The target is an HPt domain-containing protein from Paracoccaceae.

Target sequence: MVSWEGSAVGAELIIFDACEAAALDDGRIQLLRRSLGDQRCREILAEVVFHLTDRLTLLNAALDAGDGAEAGVLASRLAGLAEQVGLSKFARVARSLRDCLRAEDPVAVSAVAARLGRLAEDSLRGVMRHADPEAI

Starting binder sequence: MAERLRANIAFLQRRIALLQREQEFLRRMAEAHGSTPPIRRSQRHNALAIEVYRAIVAMFRRKLAEYE

Predicted starting complex, target first:
């Protein structure tokens, strides 16, 4: 027999359990550091943080404006940049968003965009840890 | 470039504010129902996200200063 306790608490807690780990490939960034040196690697990763943030900001605006074509282009650009730094899961979800936008499936777009948002926080954390480890 | 930096800082500040409101809600939930593992996990994730966004804002502000 299955019993369930705290029913009201469980319903409210579901929302806050939605954060998703990005599973950043730290080894990809370590290879970059060995190839370029610590300082140059940090400079490149800081530029990656800027471009990821800027693409996310523009993507959010395009989705809010209902501009699916621009949102698709931005999702594709996000995926490419994410792959370069070892954010394969983020890239796959960004490509899924592009595909949902091309299919003009608003329910799927909403769901995949929400997932991308949950991944974005941990993805930026992962890259920032390498770009400016003293700050976090 | 300066315009984009300002826009991105504003975007991140809005996300910080959202996460701070969620942290206040989680604090109230912990008071009412106990500090359960799901609540603690959400609090930790939100705190880490706020820390990251603040670090990125600081980095962007330093870069913005190079243009002003």
């Amino acid at each position: 027999m299955v019993s369930w306790e705290g029913s009201a608490v469980g319903a409210e807690l579901i929302i806050f359990d939605a954060c998703e780990a990005a599973a950043l490939d730290d080894g990809r960034i370590q290879l970059l550091r060995r190839s370029l040196g610590d300082q140059r690697c940090r400079e490149i990763l800081a530029e990656v943080v800027f471009h990821l943030t800027d693409r996310l900001t523009l993507l959010n605006a395009a989705l809010d404006a209902g501009d699916g074509a621009e949102a698709g282009v931005l999702a594709s650009r996000l995926a490419g940049l994410a792959e370069q730094v070892g954010l394969s899961k983020f890239a796959r979800v960004a490509r899924s968003l592009r595909d949902c936008l091309r299919a003009e499936d608003p329910v799927a777009v909403s769901a995949v965009a929400a997932r991308l948002g949950r991944l974005a926080e941990d993805s930026l954390r992962g890259v920032m840890r390498h770009a400016d480890p003293e700050a976090i | 470039m300066a315009e984009r930096l300002r826009a991105n800082i504003a975007f991140l500040q809005r996300r910080i504010a959202l996460l701070q409101r969620e942290q206040e809600f989680l604090r109230r939930m912990a008071e009412a129902h106990g500090s359960t593992p799901p609540i603690r996990r959400s609090q930790r994730h939100n705190a880490l996200a706020i820390e990251v966004y603040r670090a990125i804002v600081a980095m962007f502000r330093r870069k913005l200063a190079e243009y002003e």

The structures and binding changes described here are computational predictions rather than experimental observations.

The first candidate carries H33I, in the binder's first helix, where His33 makes no lasting contact with the target. Our model suggests that H33I greatly hinders recognition relative to the parent (the best design so far, here the starting one). Ile33 also stays off the target, and binder Ala49 loses its contact with target Glu121. These contacts do not explain so large an effect.

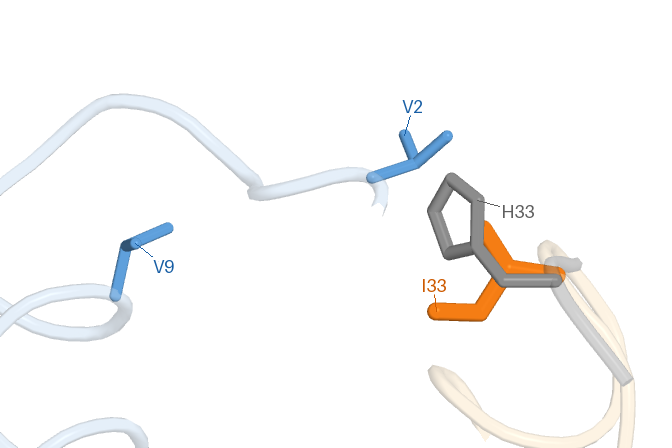
H33I near target Val2 and Val9, with the old side chain in gray, the new one in orange and target residues in blue. Throughout, dashed lines are the polar contacts of just the one model drawn; the text counts only contacts that most of the models share.

L5W/L26T alters two leucines in the first helix: Leu5 rests on target Phe50, and Leu26 on target Phe16. The variant shows much poorer predicted binding and cannot be placed reliably on the target. Tryptophan may crowd the first site, or the smaller, polar threonine may cover the second poorly; the effects cannot be separated.

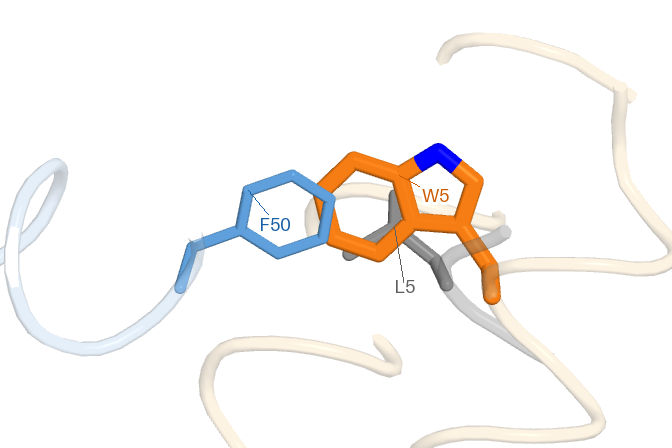
L5W with target Phe50.

Here A55H is examined. Ala55, in the binder's second helix, grazes target Met128, Ala135 and Ile136. Predicted binding is greatly diminished. His55 lies against target Ala135 and hydrogen-bonds to its backbone, but binder Phe11 loses target Asn60 and binder Ala49 loses target Glu121. The larger side chain may gain its local bond at the expense of the overall fit.

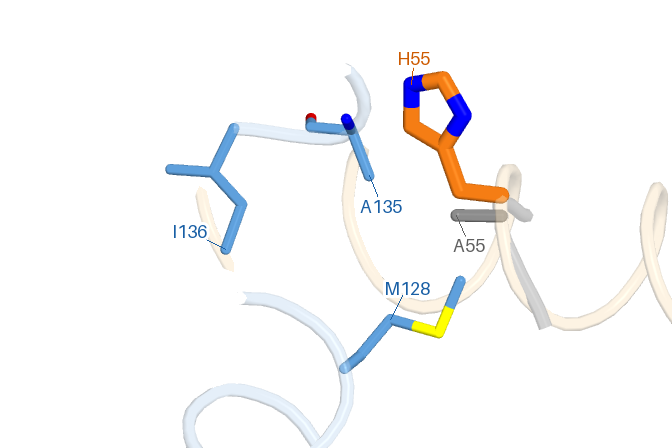
A55H with target Met128, Ala135 and Ile136.

P38D/R62I changes both ends of the second helix. Pro38 has no persistent target contact, whereas Arg62 forms a salt bridge with target Asp132. This variant is dropped, as it is predicted to bind worse. Neither new residue engages the target. The lost charge pair is a plausible cause, although Asp38 may contribute.

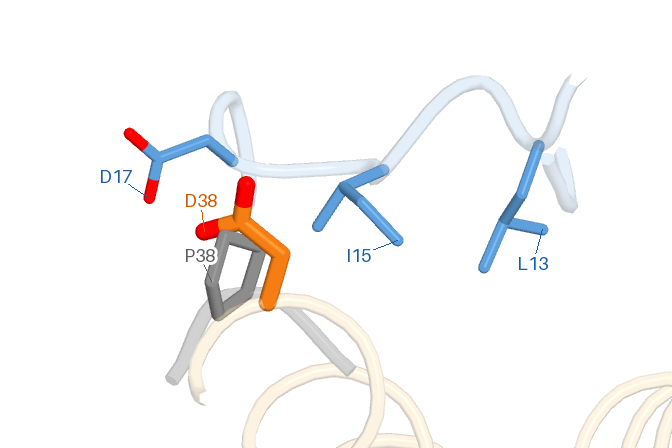
P38D near target Leu13, Ile15 and Asp17.

L48F replaces a second-helix leucine that brushes target Arg125. Our model suggests that it hinders recognition. Phe48 lies against target Arg125 and Ile136, but binder Phe11, His45 and Ile56 lose touch with target Asn60, Cys19 and Leu124, respectively. As at position 55, added bulk seems to improve one spot while unsettling others.

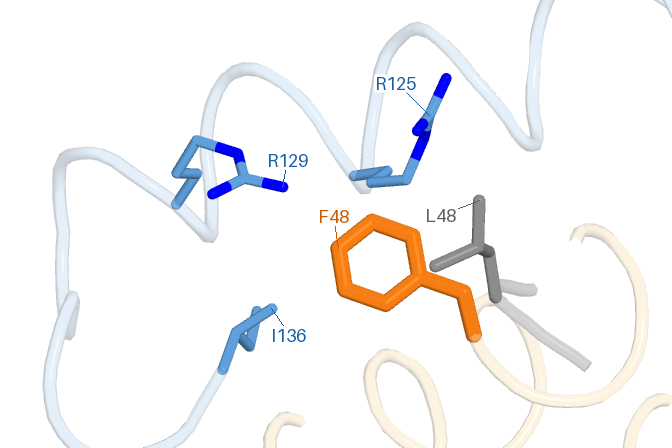
L48F with target Arg125, Arg129 and Ile136.

M59E concerns a second-helix methionine nestled against target Ala46 and Met128. The variant shows far poorer computed binding, and no dependable bound arrangement emerges. Glutamate probably pays heavily for shedding water against this nonpolar patch, which a flexible, hydrophobic methionine suits well.

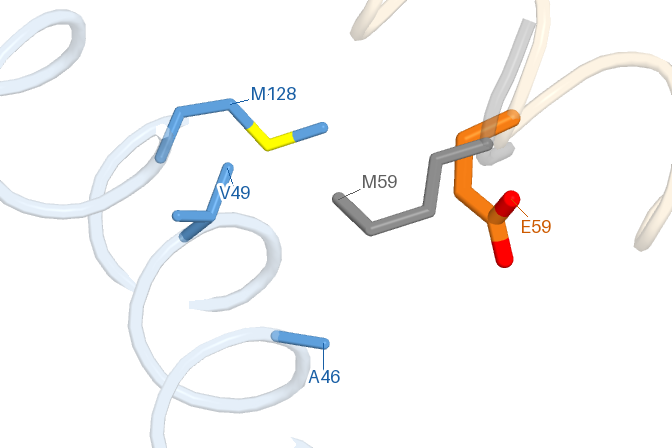
M59E with target Ala46, Val49 and Met128.

Next comes K63M, near the end of the second helix, where Lys63 forms a salt bridge with target Glu47. Predicted binding is enhanced, and this candidate becomes the parent. Met63 gives up the charge pair and leans on target Ala46. An exposed salt bridge often earns little because water competes for both partners, so extending the nonpolar contact beside binder Met59 may be worth more.

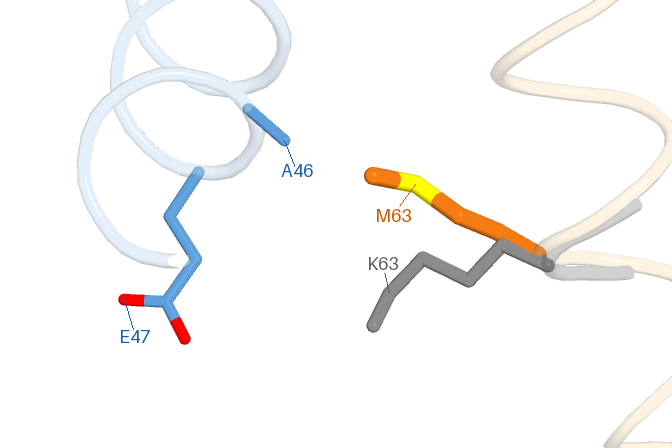
K63M with target Ala46 and Glu47.

R62H changes only the binder arginine that pairs with target Asp132. The variant is predicted to bind worse and is set aside. His62, shorter and mostly uncharged, keeps no regular contact with the target. Together with the earlier isoleucine, this suggests that the salt bridge here is worth keeping, unlike its neighbor at position 63.

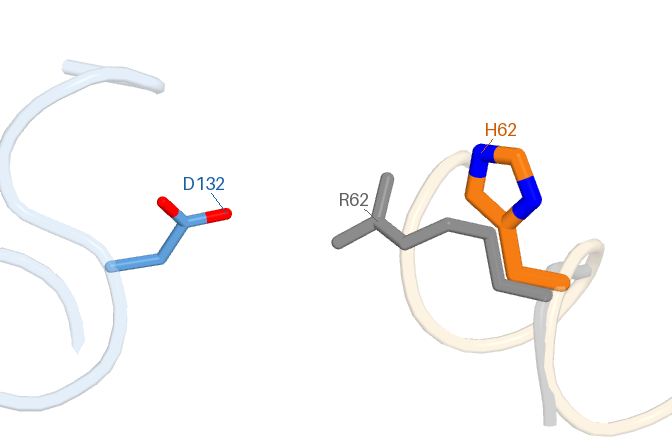
R62H with target Asp132.

R4Y/A55E alters both helices. Arg4 pairs with target Asp54 and lies along target Phe50 and Leu58, while Ala55 lightly touches target Met128, Ala135 and Ile136. Our model suggests that the combination hinders recognition. The binder adopts a different pose, with Tyr4 against target Glu43 and Glu55 in a salt bridge with target Arg125. Losing the Asp54 pairing, enlarging position 55, or both may drive the move.

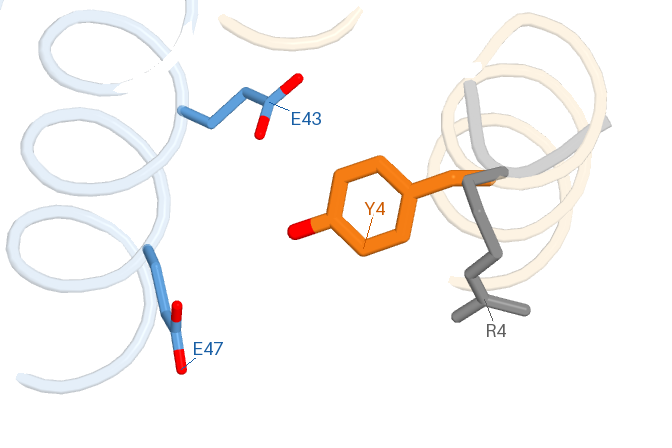
R4Y with target Glu43 and Glu47, the parent binder superimposed on the candidate's pose.

In F11L/M59F, first-helix Phe11 starts against target Thr57 and Asn60, and Met59 against target Ala46, Val49 and Met128. The variant shows much poorer predicted binding, and its position on the target is uncertain. Both replacements are hydrophobic, so shape is the likelier problem: leucine offers less surface than an aromatic ring, and phenylalanine is less adaptable than methionine. Either could be responsible.

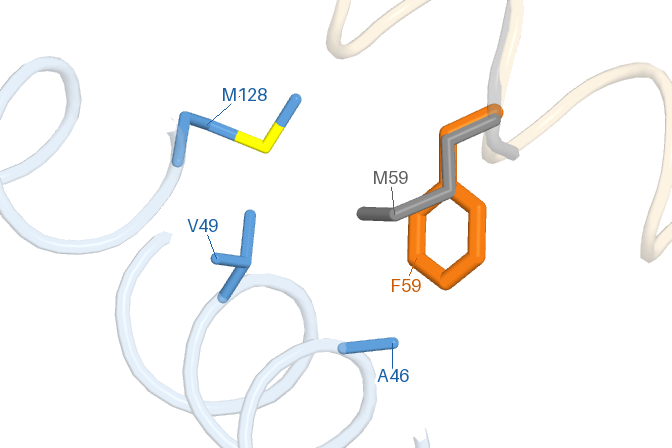
M59F with target Ala46, Val49 and Met128, the candidate superimposed on the parent's pose.

Here R4K/R15Q is examined. Binder Arg4 contacts target Phe50, Asp54 and Leu58. Arg15, also in the first helix, paired with target Glu121 in the starting design but has no stable partner in the parent. Predicted binding is enhanced, and both substitutions are carried forward. Lys4 keeps the Asp54 salt bridge and the Phe50 contact, while Gln15 skims target Trp4. Binder Phe11 gains target Trp4 and Leu56, and binder His45 hydrogen-bonds to target Asp122, although binder Met63 leaves target Ala46. Keeping a paired charge while removing an unpaired one may let the helices settle better, but neither substitution can be credited alone.

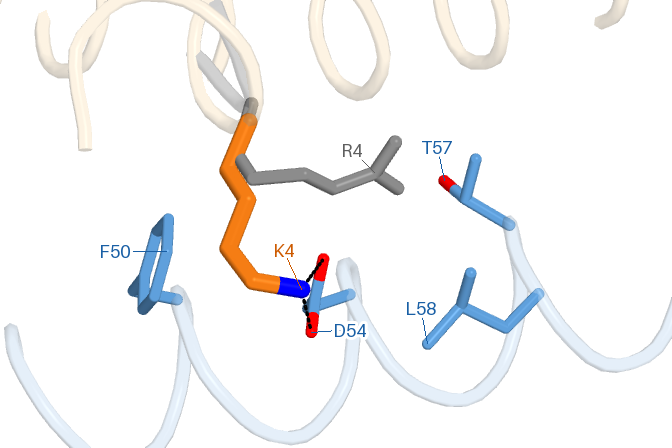
R4K with target Phe50, Asp54, Thr57 and Leu58.

N8G removes a first-helix side chain that lies against target Thr53 and Asp54 and hydrogen-bonds to target Asp54 and Thr57. The variant brings no clear predicted gain or loss, so the parent stays. Gly8 only grazes target Thr53 and Thr57, binder Lys4 adds packing against target Asp54, and binder Phe11 loses target Trp4. The asparagine's hydrogen bonds may do little more than replace those made with water.

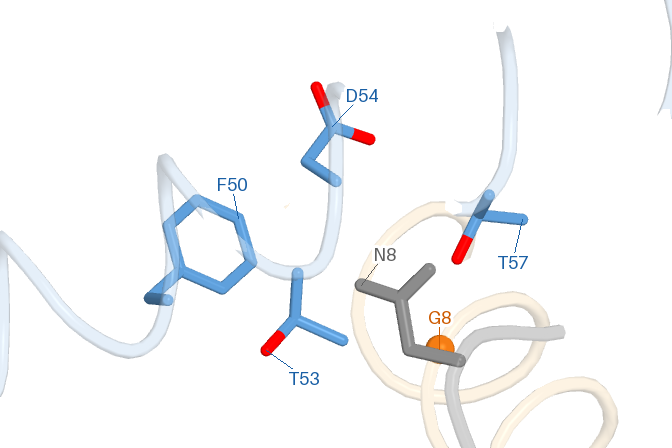
N8G with target Phe50, Thr53, Asp54 and Thr57.

F11Y/S42R changes Phe11, now contacting target Trp4, Leu56, Thr57 and Asn60, and second-helix Ser42, which brushes target Ala18 and Cys19. Our model suggests that recognition is essentially unaffected, and neither substitution is retained. Tyr11 keeps the ring's contacts except Trp4. Arg42 reaches target Cys19 and Arg118, but brings positive charges close together. Binder Tyr53 gains target Leu124, while binder Ala55 loses target Ala135. The aromatic swap appears tolerated, though opposing effects could be cancelling.

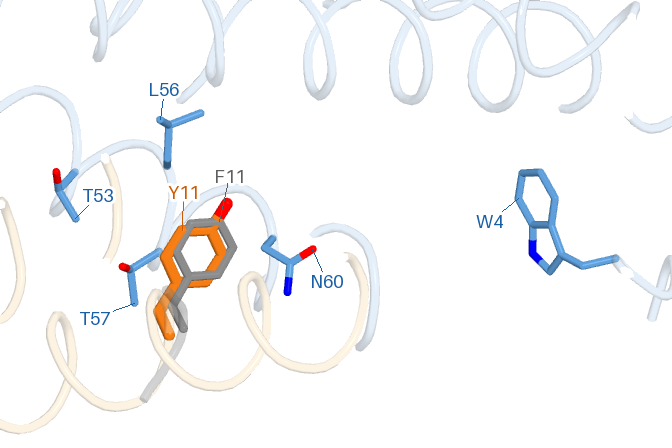
F11Y with target Trp4, Thr53, Leu56, Thr57 and Asn60.

F11Q/H45Q replaces the same phenylalanine along with second-helix His45, which sits against target Ala18, Glu121 and Asp122 and hydrogen-bonds to Asp122. The variant shows far poorer predicted binding. Gln11 only skims target Thr57, and Gln45 target Cys19 and Glu121. The binder shifts, with its Leu48 leaving target Arg125 and its Val52 leaving target Met128. Flexible amides probably cannot supply the packing of the rings, though the loss cannot be assigned to either site.

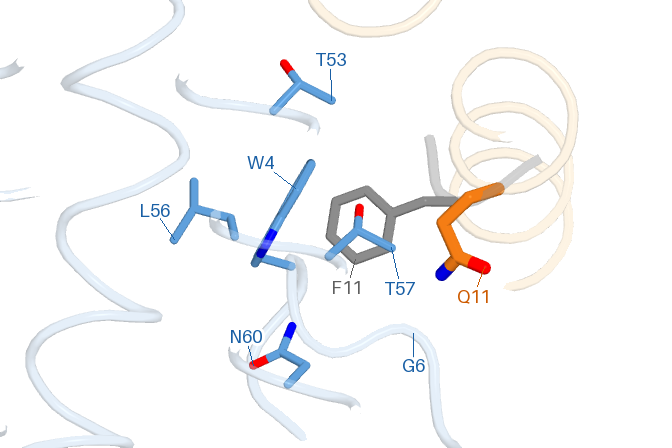
F11Q with target Trp4, Gly6, Thr53, Leu56, Thr57 and Asn60.

L48R/Y53E is examined next. In the second helix, Leu48 rests on target Arg125 and Tyr53 on target Glu121. Predicted binding is greatly diminished. Arg48 makes only slight contact with target Arg125, and Glu53 sits close to the negative target Glu121. The binder moves, and its Phe11 loses target Trp4 and Leu56. Each substitution puts a like charge where a neutral side chain fitted, so repulsion is a likely contributor.

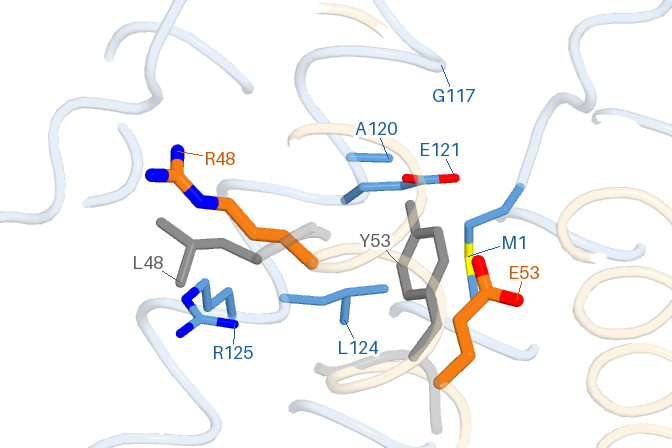
L48R and Y53E with target Met1, Gly117, Ala120, Glu121, Leu124 and Arg125.

V52A trims a second-helix valine that contacts target Arg125, Met128 and Ile136. The variant is a keeper, predicted to bind better than the parent. Ala52 retains only target Arg125. Binder His45 gains a hydrogen bond to target Glu121, and binder Tyr53 gains the contact with target Leu124 that binder Ile56 loses. The smaller side chain may let the helix seat more comfortably, and alanine also favors helices more than valine does.

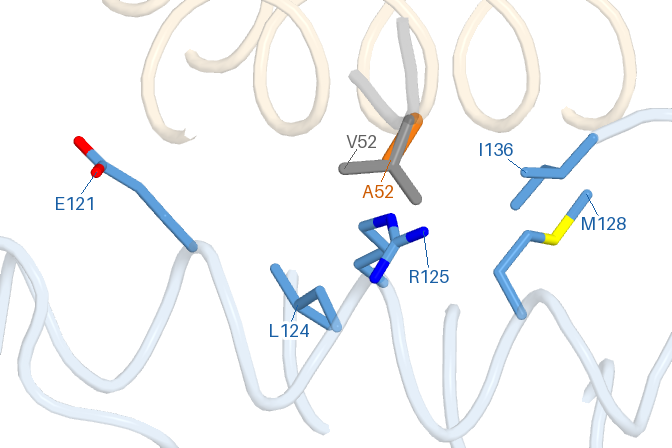
V52A with target Glu121, Leu124, Arg125, Met128 and Ile136.

The best design overall combines R4K, R15Q, V52A and K63M. It is predicted to bind far better than the starting design, with a confidently modelled interface.

Final binder sequence: MAEKLRANIAFLQRQIALLQREQEFLRRMAEAHGSTPPIRRSQRHNALAIEAYRAIVAMFRRMLAEYE

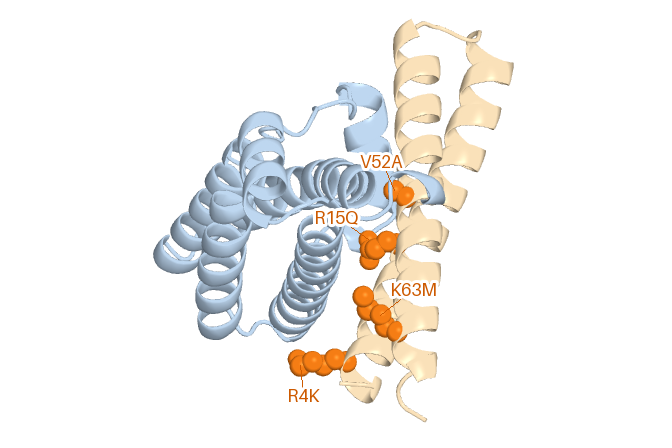
The final complex, with the target in pale blue, the binder in pale orange and side chains that differ from the start as orange spheres.

The predictions favor a binder with a nonpolar center, in which Leu5, Ile56, Met59 and Phe60 cover target Ala46, Val49, Phe50, Thr53 and Met128. Of these, only position 59 is tested alone, and it rejects glutamate. An aromatic ring at binder position 11 appears to suit target Leu56, Thr57 and Asn60. Around this center, the favored design pairs Lys4 with target Asp54 and Arg62 with target Asp132, and uses His45 to hydrogen-bond to target Glu121 and Asp122. Methionine is preferred to lysine at binder position 63, despite having no lasting contact in the final complex, while binder Asn8 appears dispensable.

Along target Arg125, Met128 and Ala135, the predictions favor modest, neutral binder side chains: leucine at 48 and alanine at 52 and 55. They argue against extra bulk there, charge in the nonpolar center, and like charges facing target Glu121 or Arg125. A new local contact is no assurance of better predicted binding when it comes with losses elsewhere in the interface.